The target is a eukaryotic ureidoglycolate hydrolase.

Target sequence: MENMKHTTTIMNLKAIEATAESFAEYGQVIQATDDRAEFGNEDAQLDLTNGIPRFYILHIENRPFEFSKITHHARVTQCLGSVDREAWYLGVAKASIVEGDEVNGGGGGRKLRSESGGHLYVAPNVDEIRAFKISGAKFVKLNKGTWHAGPLFRENARDFYNLELTNTNIVDHTCYNIGEENRVVFHIED

Starting minibinder: IEATVGGFNIEHIIEVEPGQTYTEDEIRADFEELIALLARNVPSVSEEDLREAFRDSFFDFLRAQ

Predicted complex (target, then binder):
């Protein structure tokens, strides 16, 4: 018997303003420094050593202001920043990459293998997902393994600086479909 | 159907095709499914608290059918 109803469960996340303090578990928020400043801890602490860096502009059109999929990269510290100064948003969760052949009797989540990267991880916890608002002339650096969804924005089209590796989206693209696995969609509120 | 529980604002939207009926038994089954879903996704909140949070919104929805 076919059911002609459709149900949607939405979890509404209040956006957190991205600062060095608020974003510390996920990466860094990078702001302008004095022209004469030397390299320091306030600069993005990058690891691009696992491939050839690719620094380019993403043009994104007609992206819904919601997410039900979340992605991590295990081998690069990806950076994202808006080309303009308009606010934009990012869903995030802490990295959940695990080592070795841990016995399944240890508790914790079901271990999954990345199809593209071959490493092991556990599913991100839905109740640990956070939404961030990035305001002004800033970009973010994501720690390796940090889950993210976005860039998200209310405009029809936006451009973003993106730093990763030439093959990140081929051999290091681990996606978790929250919509299928957890049957929820995230919306972001200011 | 809407409630705030465990620090989350949660909306559950039911879309029924025009001309279709949505029986009380189906509505109650959908509610039980929603509670089970949220218990898995937000384990820090007890099933009892989830049911209490959605109770009034559920009854309002049921009466409107």
């Amino acid at each position: 018997m076919e059911n002609m109803k459709h149900t949607t469960t939405i979890m509404n996340l209040k956006a957190i303003e991205a600062t060095a303090e608020s974003f510390a578990e996920y990466g860094q928020v990078i702001q302008a420094t004095d022209d004469r400043a030397e390299f320091g801890n306030e600069d993005a602490q990058l690891d691009l050593t696992n491939g050839i860096p690719r620094f380019y502009i993403l043009h994104i059109e007609n992206r819904p202001f919601e997410f039900s999929k979340i992605t991590h990269h295990a081998r690069v510290t990806q950076c994202l920043g808006s080309v303009d100064r308009e606010a934009w948003y990012l869903g995030v969760a802490k990295a959940s990459i695990v080592e070795g052949d841990e016995v399944n009797g240890g508790g914790g989540g079901r271990k999954l293998r990345s199809e593209s990267g071959g490493h092991l991880y556990v599913a991100p916890n839905v109740d640990e997902i956070r939404a961030f608002k990035i305001s002004g002339a800033k970009f973010v650096k994501l720690n390796k393994g940090t889950w993210h969804a976005g860039p998200l924005f209310r405009e029809n089209a936006r451009d973003f600086y993106n730093l990763e590796l030439t093959n990140t989206n081929i051999v290091d693209h681990t996606c978790y479909n929250i919509g299928e696995e957890n049957r929820v969609v995230f919306h972001i509120e200011d | 159907i809407e409630a705030t529980v465990g620090g989350f604002n949660i909306e559950h939207i039911i879309e029924v095709e025009p001309g279709q009926t949505y029986t009380e038994d189906e509505i109650r089954a959908d509610f039980e499914e929603l509670i089970a879903l949220l218990a898995r996704n937000v384990p820090s909140v007890s099933e009892e608290d989830l049911r209490e949070a959605f109770r009034d919104s559920f009854f309002d929805f049921l009466r409107a059918q």

Every structure here is predicted, and every verdict on binding comes from scoring those models rather than from measurement.

## Mutant 1

What happens if the binder takes I to T at position 13, V to D at 16 and N to R at 41? I13 pairs backbones with target T8, V16 grazes target M4 and K5, and N41 rests on target V126 while hydrogen bonding to target N182.

The mutant is far inferior to the start by the score, with no reliable placement. Losing the asparagine's bonds may contribute, but the mutations cannot be separated.

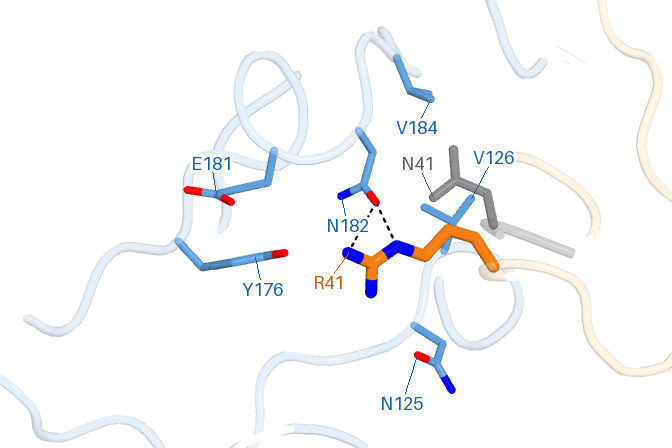
N to R at 41 near target V126 and N182, with the old side chain gray, the new orange and target residues blue. Dashes in these pictures mark polar contacts in a single prediction; a bond that most other predictions lack is treated as absent in the text.

## Mutant 2

How about N to H at position 9? This strand residue lies against target N12 and hydrogen bonds to it through backbone and side chain.

Histidine is predicted to be advantageous, and this mutant becomes the current lead. It keeps the backbone bonds and packing, while its side chain now bonds to target E189. The longer polar side chain probably reaches that acid more easily.

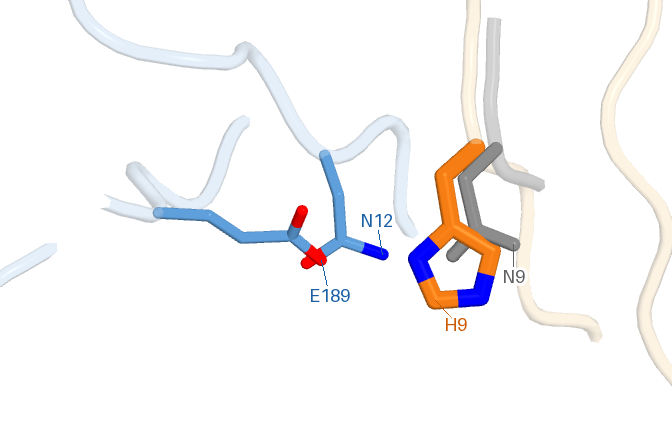
N to H at 9, with target N12 and E189.

## Mutant 3

What follows from R to E at position 28 and E to D at 33? Neither helix residue consistently touches the target.

By the score, the pair is inferior. Both positions stay off the interface, but contacts shift elsewhere: some form, while packing against target T7, T9 and L13 recedes. Any effect seems indirect.

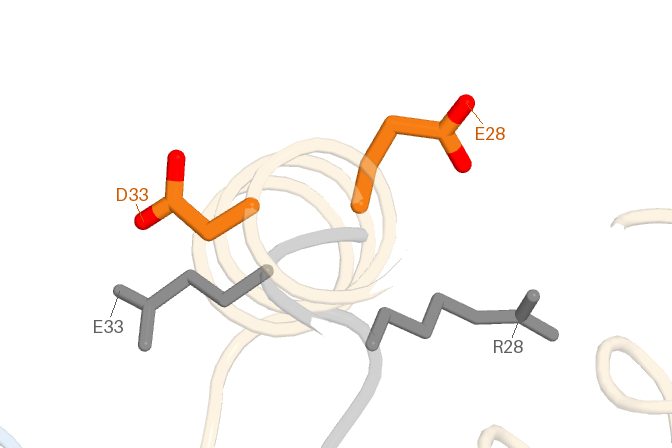
R to E at 28 and E to D at 33, with no target residue close enough to draw.

## Mutant 4

What of E to N at position 11 with L to F at 37? E11 pairs backbones with target I10 and bonds to target N12; L37, on the helix, nestles against target T9 and R183.

This is predicted to be severely damaging, and no trustworthy complex emerges. A rigid ring may not fit the leucine's space, though either mutation could be responsible.

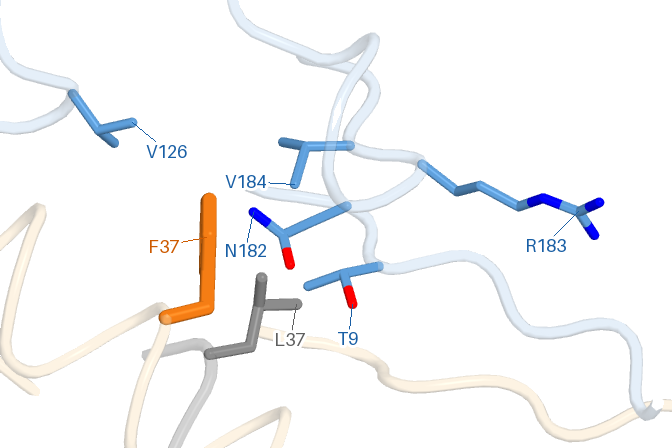
L to F at 37, beside target T9 and R183.

## Mutant 5

How do E to D at position 17, Y to F at 22 and L to A at 34 fare? In the current lead, the two loop residues lack lasting target contacts, and L34 only brushes target T9.

The result is far inferior by the score, without a dependable pose. The contacts do not explain it; perhaps L34 supports the binder's own fold.

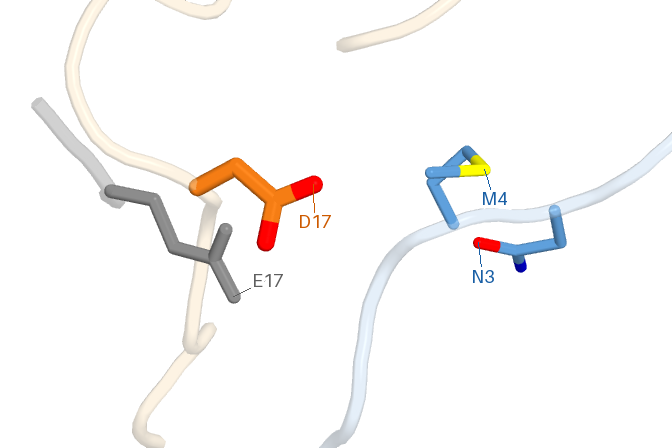
E to D at 17, near target N3 and M4.

## Mutant 6

What does H to D at position 12 do? The strand histidine leans on target T7 and hydrogen bonds to target T9.

This single mutation is predicted to be very damaging. Aspartate loses both contacts and bonds to target H6 instead, while neighbouring contacts rearrange. A short acid apparently cannot replace a ring that both packs and bonds.

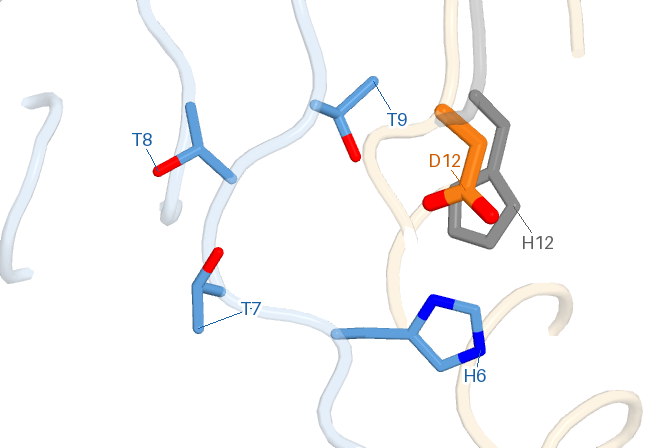
H to D at 12, along target H6 through T9.

## Mutant 7

And F to W at position 8 with Y to T at 22? F8, on the strand, sits against target M11, L13 and D127; Y22 has no regular target partner.

The mutant proves inferior by the score. Tryptophan keeps the same partners, but despite gains elsewhere, binder E11 loses its bond to target N12 and binder L37 leaves target T9. Extra bulk or an altered loop may shift the fit.

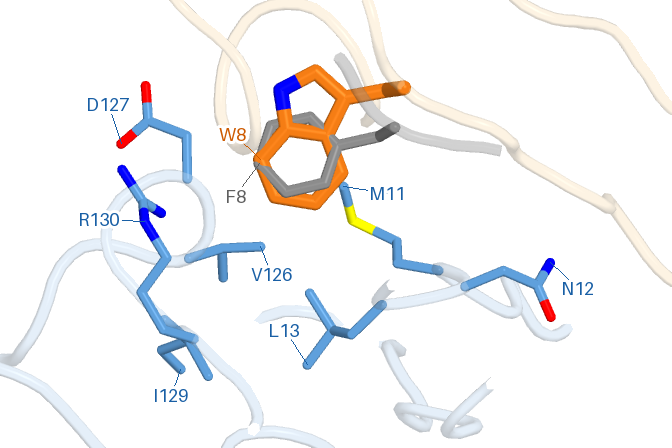
F to W at 8, among target M11, L13 and D127.

## Mutant 8

Where do I to M at position 10, E to S at 17 and L to K at 37 take us? Binder I10 skims target T9 and I10, E17 makes no persistent contact, and L37 meets target T9 and R183.

Heavy damage is predicted, and the binder's placement becomes uncertain. Lysine near the target's arginine could be repelled, although it is not tested alone.

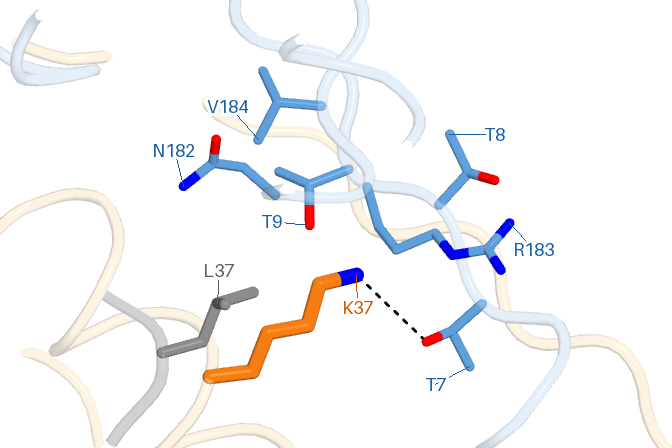
L to K at 37, near target T9 and R183.

## Mutant 9

What would you expect from E to Y at position 15 and V to P at 16? In this loop, E15 pairs backbones with target H6, while V16 has no stable contact.

The pair is superior by the score and joins H9 in the current lead. Y15 retains the backbone bond and lies across target H6, T7 and T8; binder E17 now engages target H6 too. The ring plausibly adds packing while proline, still off the interface, stiffens the loop. Their shares are unknown.

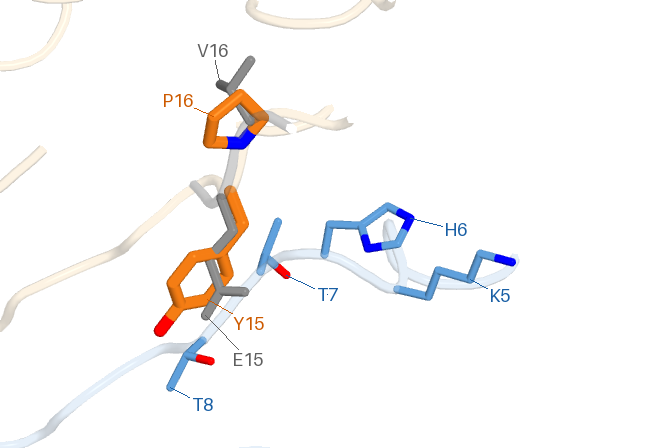
E to Y at 15 and V to P at 16, along target K5 through T8.

## Mutant 10

What if we make E to A at position 11 and D to P at 30? E11 bonds to target I10 and N12, and D30 lightly touches target M4 and T7.

The score rates this far inferior, and no convincing pose remains. Proline may disrupt the helix, and alanine cannot form side-chain hydrogen bonds.

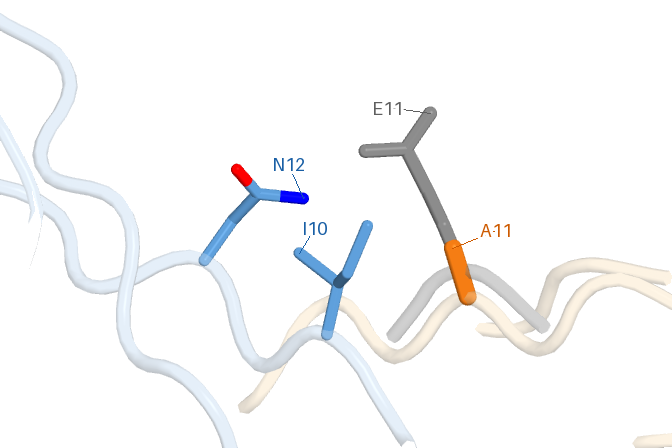
E to A at 11, with target I10 and N12.

## Mutant 11

How does the binder respond to F to Y at position 8, E to H at 17 and D to Y at 30? F8 contacts target M11, L13 and D127, E17 holds target H6, and D30 grazes target M4 and T7.

Together they are predicted to be highly damaging. With no reliable complex to inspect, crowding from larger side chains is only a guess.

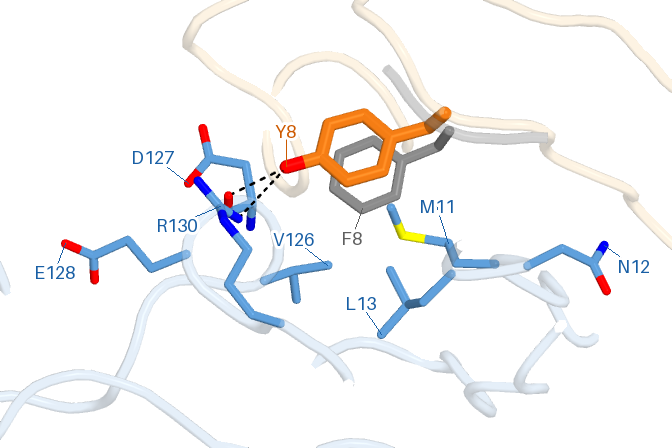
F to Y at 8, near target M11, L13 and D127.

## Mutant 12

What comes of F to R at position 8, L to H at 34 and V to N at 42? F8 covers the patch around target M11, L34 brushes target T9, and loop residue V42 skims target M11 and D127.

This mutant is far inferior by the score and cannot be placed confidently. Making these nonpolar residues polar may undermine both interface and fold.

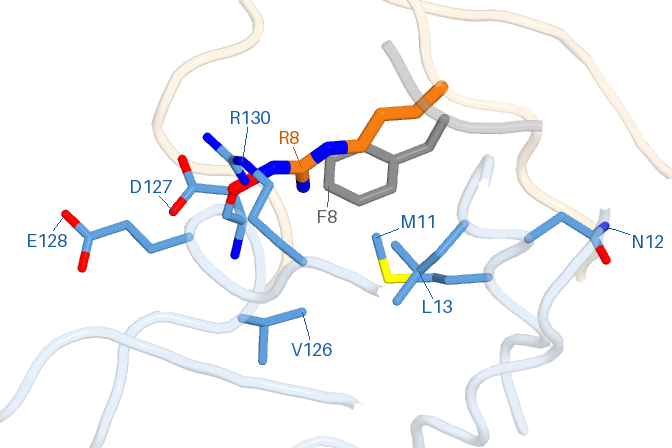
F to R at 8, beside target M11, D127 and R130.

## Mutant 13

What about I to T at position 14 and Y to Q at 15? I14 rests on target T7, and Y15 spans target H6 through T8.

The predicted damage is large. T14 still meets target T7 and Q15 keeps the backbone bond, but the ring's packing disappears, as does that of binder E17 on target H6. Lost surface coverage is a likely cause, though threonine may contribute.

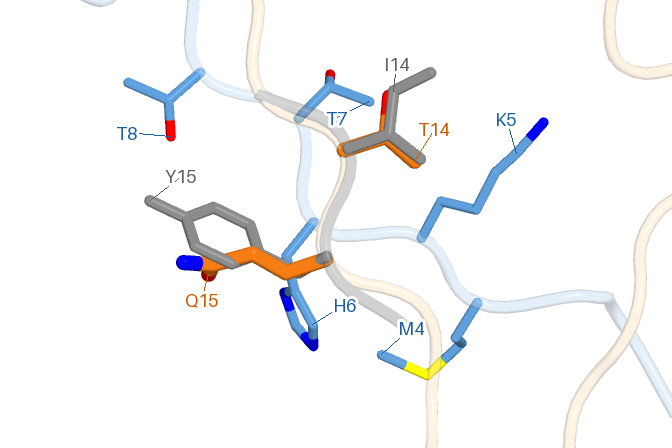
I to T at 14 and Y to Q at 15, along target M4 through T8.

## Mutant 14

How would you judge F to Y at position 8, E to R at 17 and E to G at 26? F8 touches target M11, L13 and D127, E17 bonds to target H6, and helix residue E26 has no steady partner.

By the score, it is far inferior. Y8 keeps its contacts and adds a bond to target D127's backbone, but R17 and Y15 both let go of target H6. That release may outweigh the new bond, and glycine may loosen the helix.

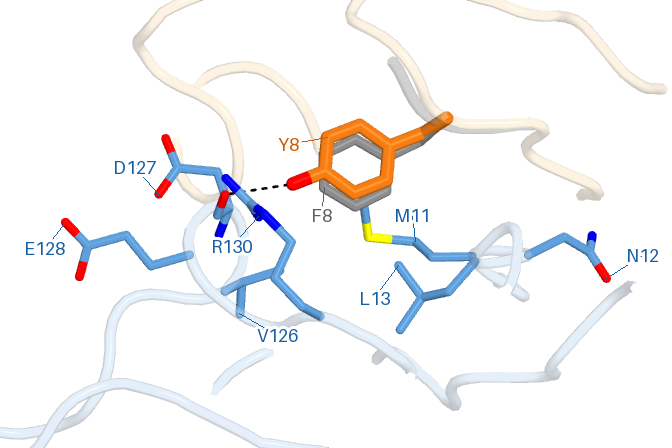
F to Y at 8, with target M11, L13 and D127.

## Mutant 15

What results from I to A at position 13, Y to F at 15 and E to K at 33? I13 pairs with target T8, Y15 covers target H6 through T8, and E33 just reaches target E2 and M4.

The combination is predicted to be strongly damaging. The backbone bonds survive, but F15 covers only target H6, K33 finds no lasting partner, and binder I14 and E17 lose packing. Backbone pairing alone appears insufficient.

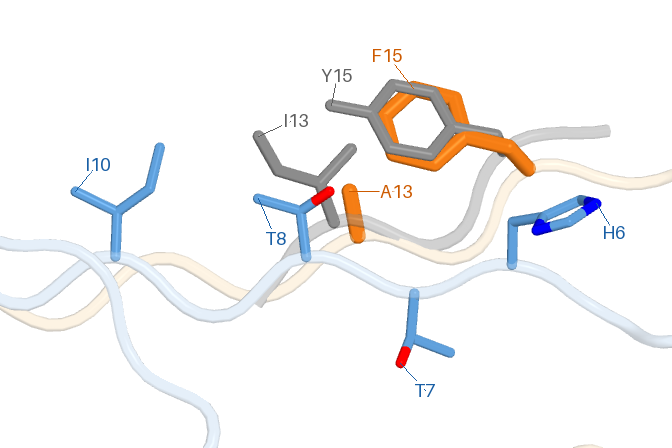
I to A at 13 and Y to F at 15, near target H6, T7, T8 and I10.

## Mutant 16

What happens when E to N at position 11 accompanies R to E at 28 and E to D at 33? E11 bonds to target I10 and N12, R28 has no consistent contact, and E33 grazes target E2 and M4.

This mutant is superior by the score and becomes the current lead. N11 keeps only the backbone bond to target I10, and neither helix position holds a contact. Binder I13 gains packing on target I10, while F8, H9 and E17 each lose a contact, so the interface offers no clear explanation. All three mutations appear in inferior mutants above, suggesting that context matters.

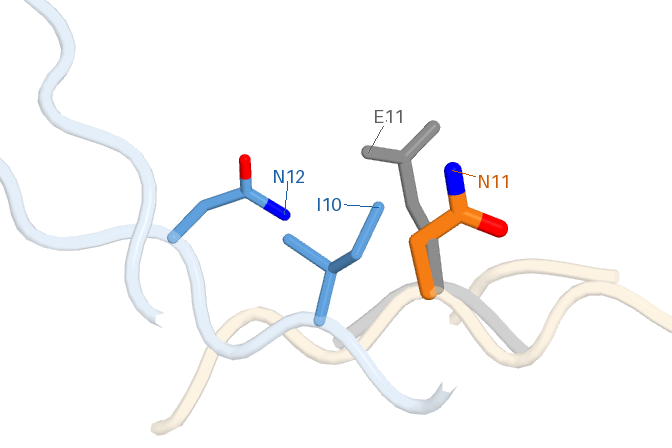
E to N at 11, beside target I10 and N12.

## What the target favors

Mutant 16 is the best design overall, far superior to the start by the score and confidently modelled. It carries H9, N11, Y15, P16, E28 and D33.

Final sequence: IEATVGGFHINHIIYPEPGQTYTEDEIEADFEDLIALLARNVPSVSEEDLREAFRDSFFDFLRAQ

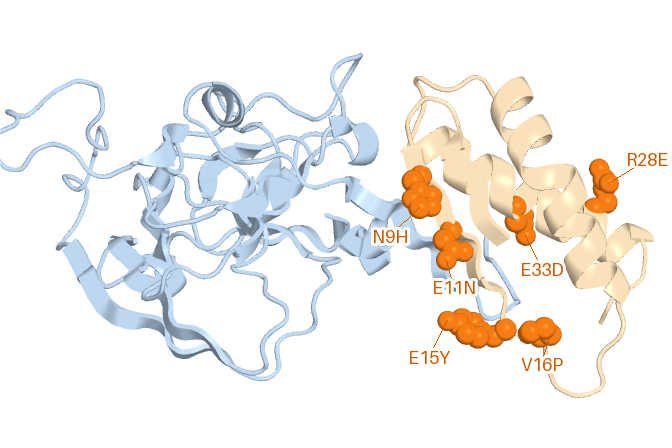
The final complex, with the target pale blue, the binder pale orange and side chains changed from the start as orange spheres.

The predictions favor a binder that pairs its backbone at positions 9, 11, 13 and 15 with target N12, I10, T8 and H6. Along that stretch they favor phenylalanine at 8 against target M11 and D127, histidine at 9 reaching target E189, and histidine at 12 on target T7 and T9. Isoleucines at 13 and 14 and tyrosine at 15, followed by proline, supply further packing. On the helix, D30 forms a salt bridge with target K5, nonpolar L37 meets target T9 and R183, and the amide of N41 bonds to target N182.

The predictions disfavor aspartate at 12. Less certainly, because these mutations come in groups, they also disfavor replacing F8 or N41, shrinking positions 13 to 15, putting a ring or charge at 37, losing L34, and placing proline or glycine in the helix.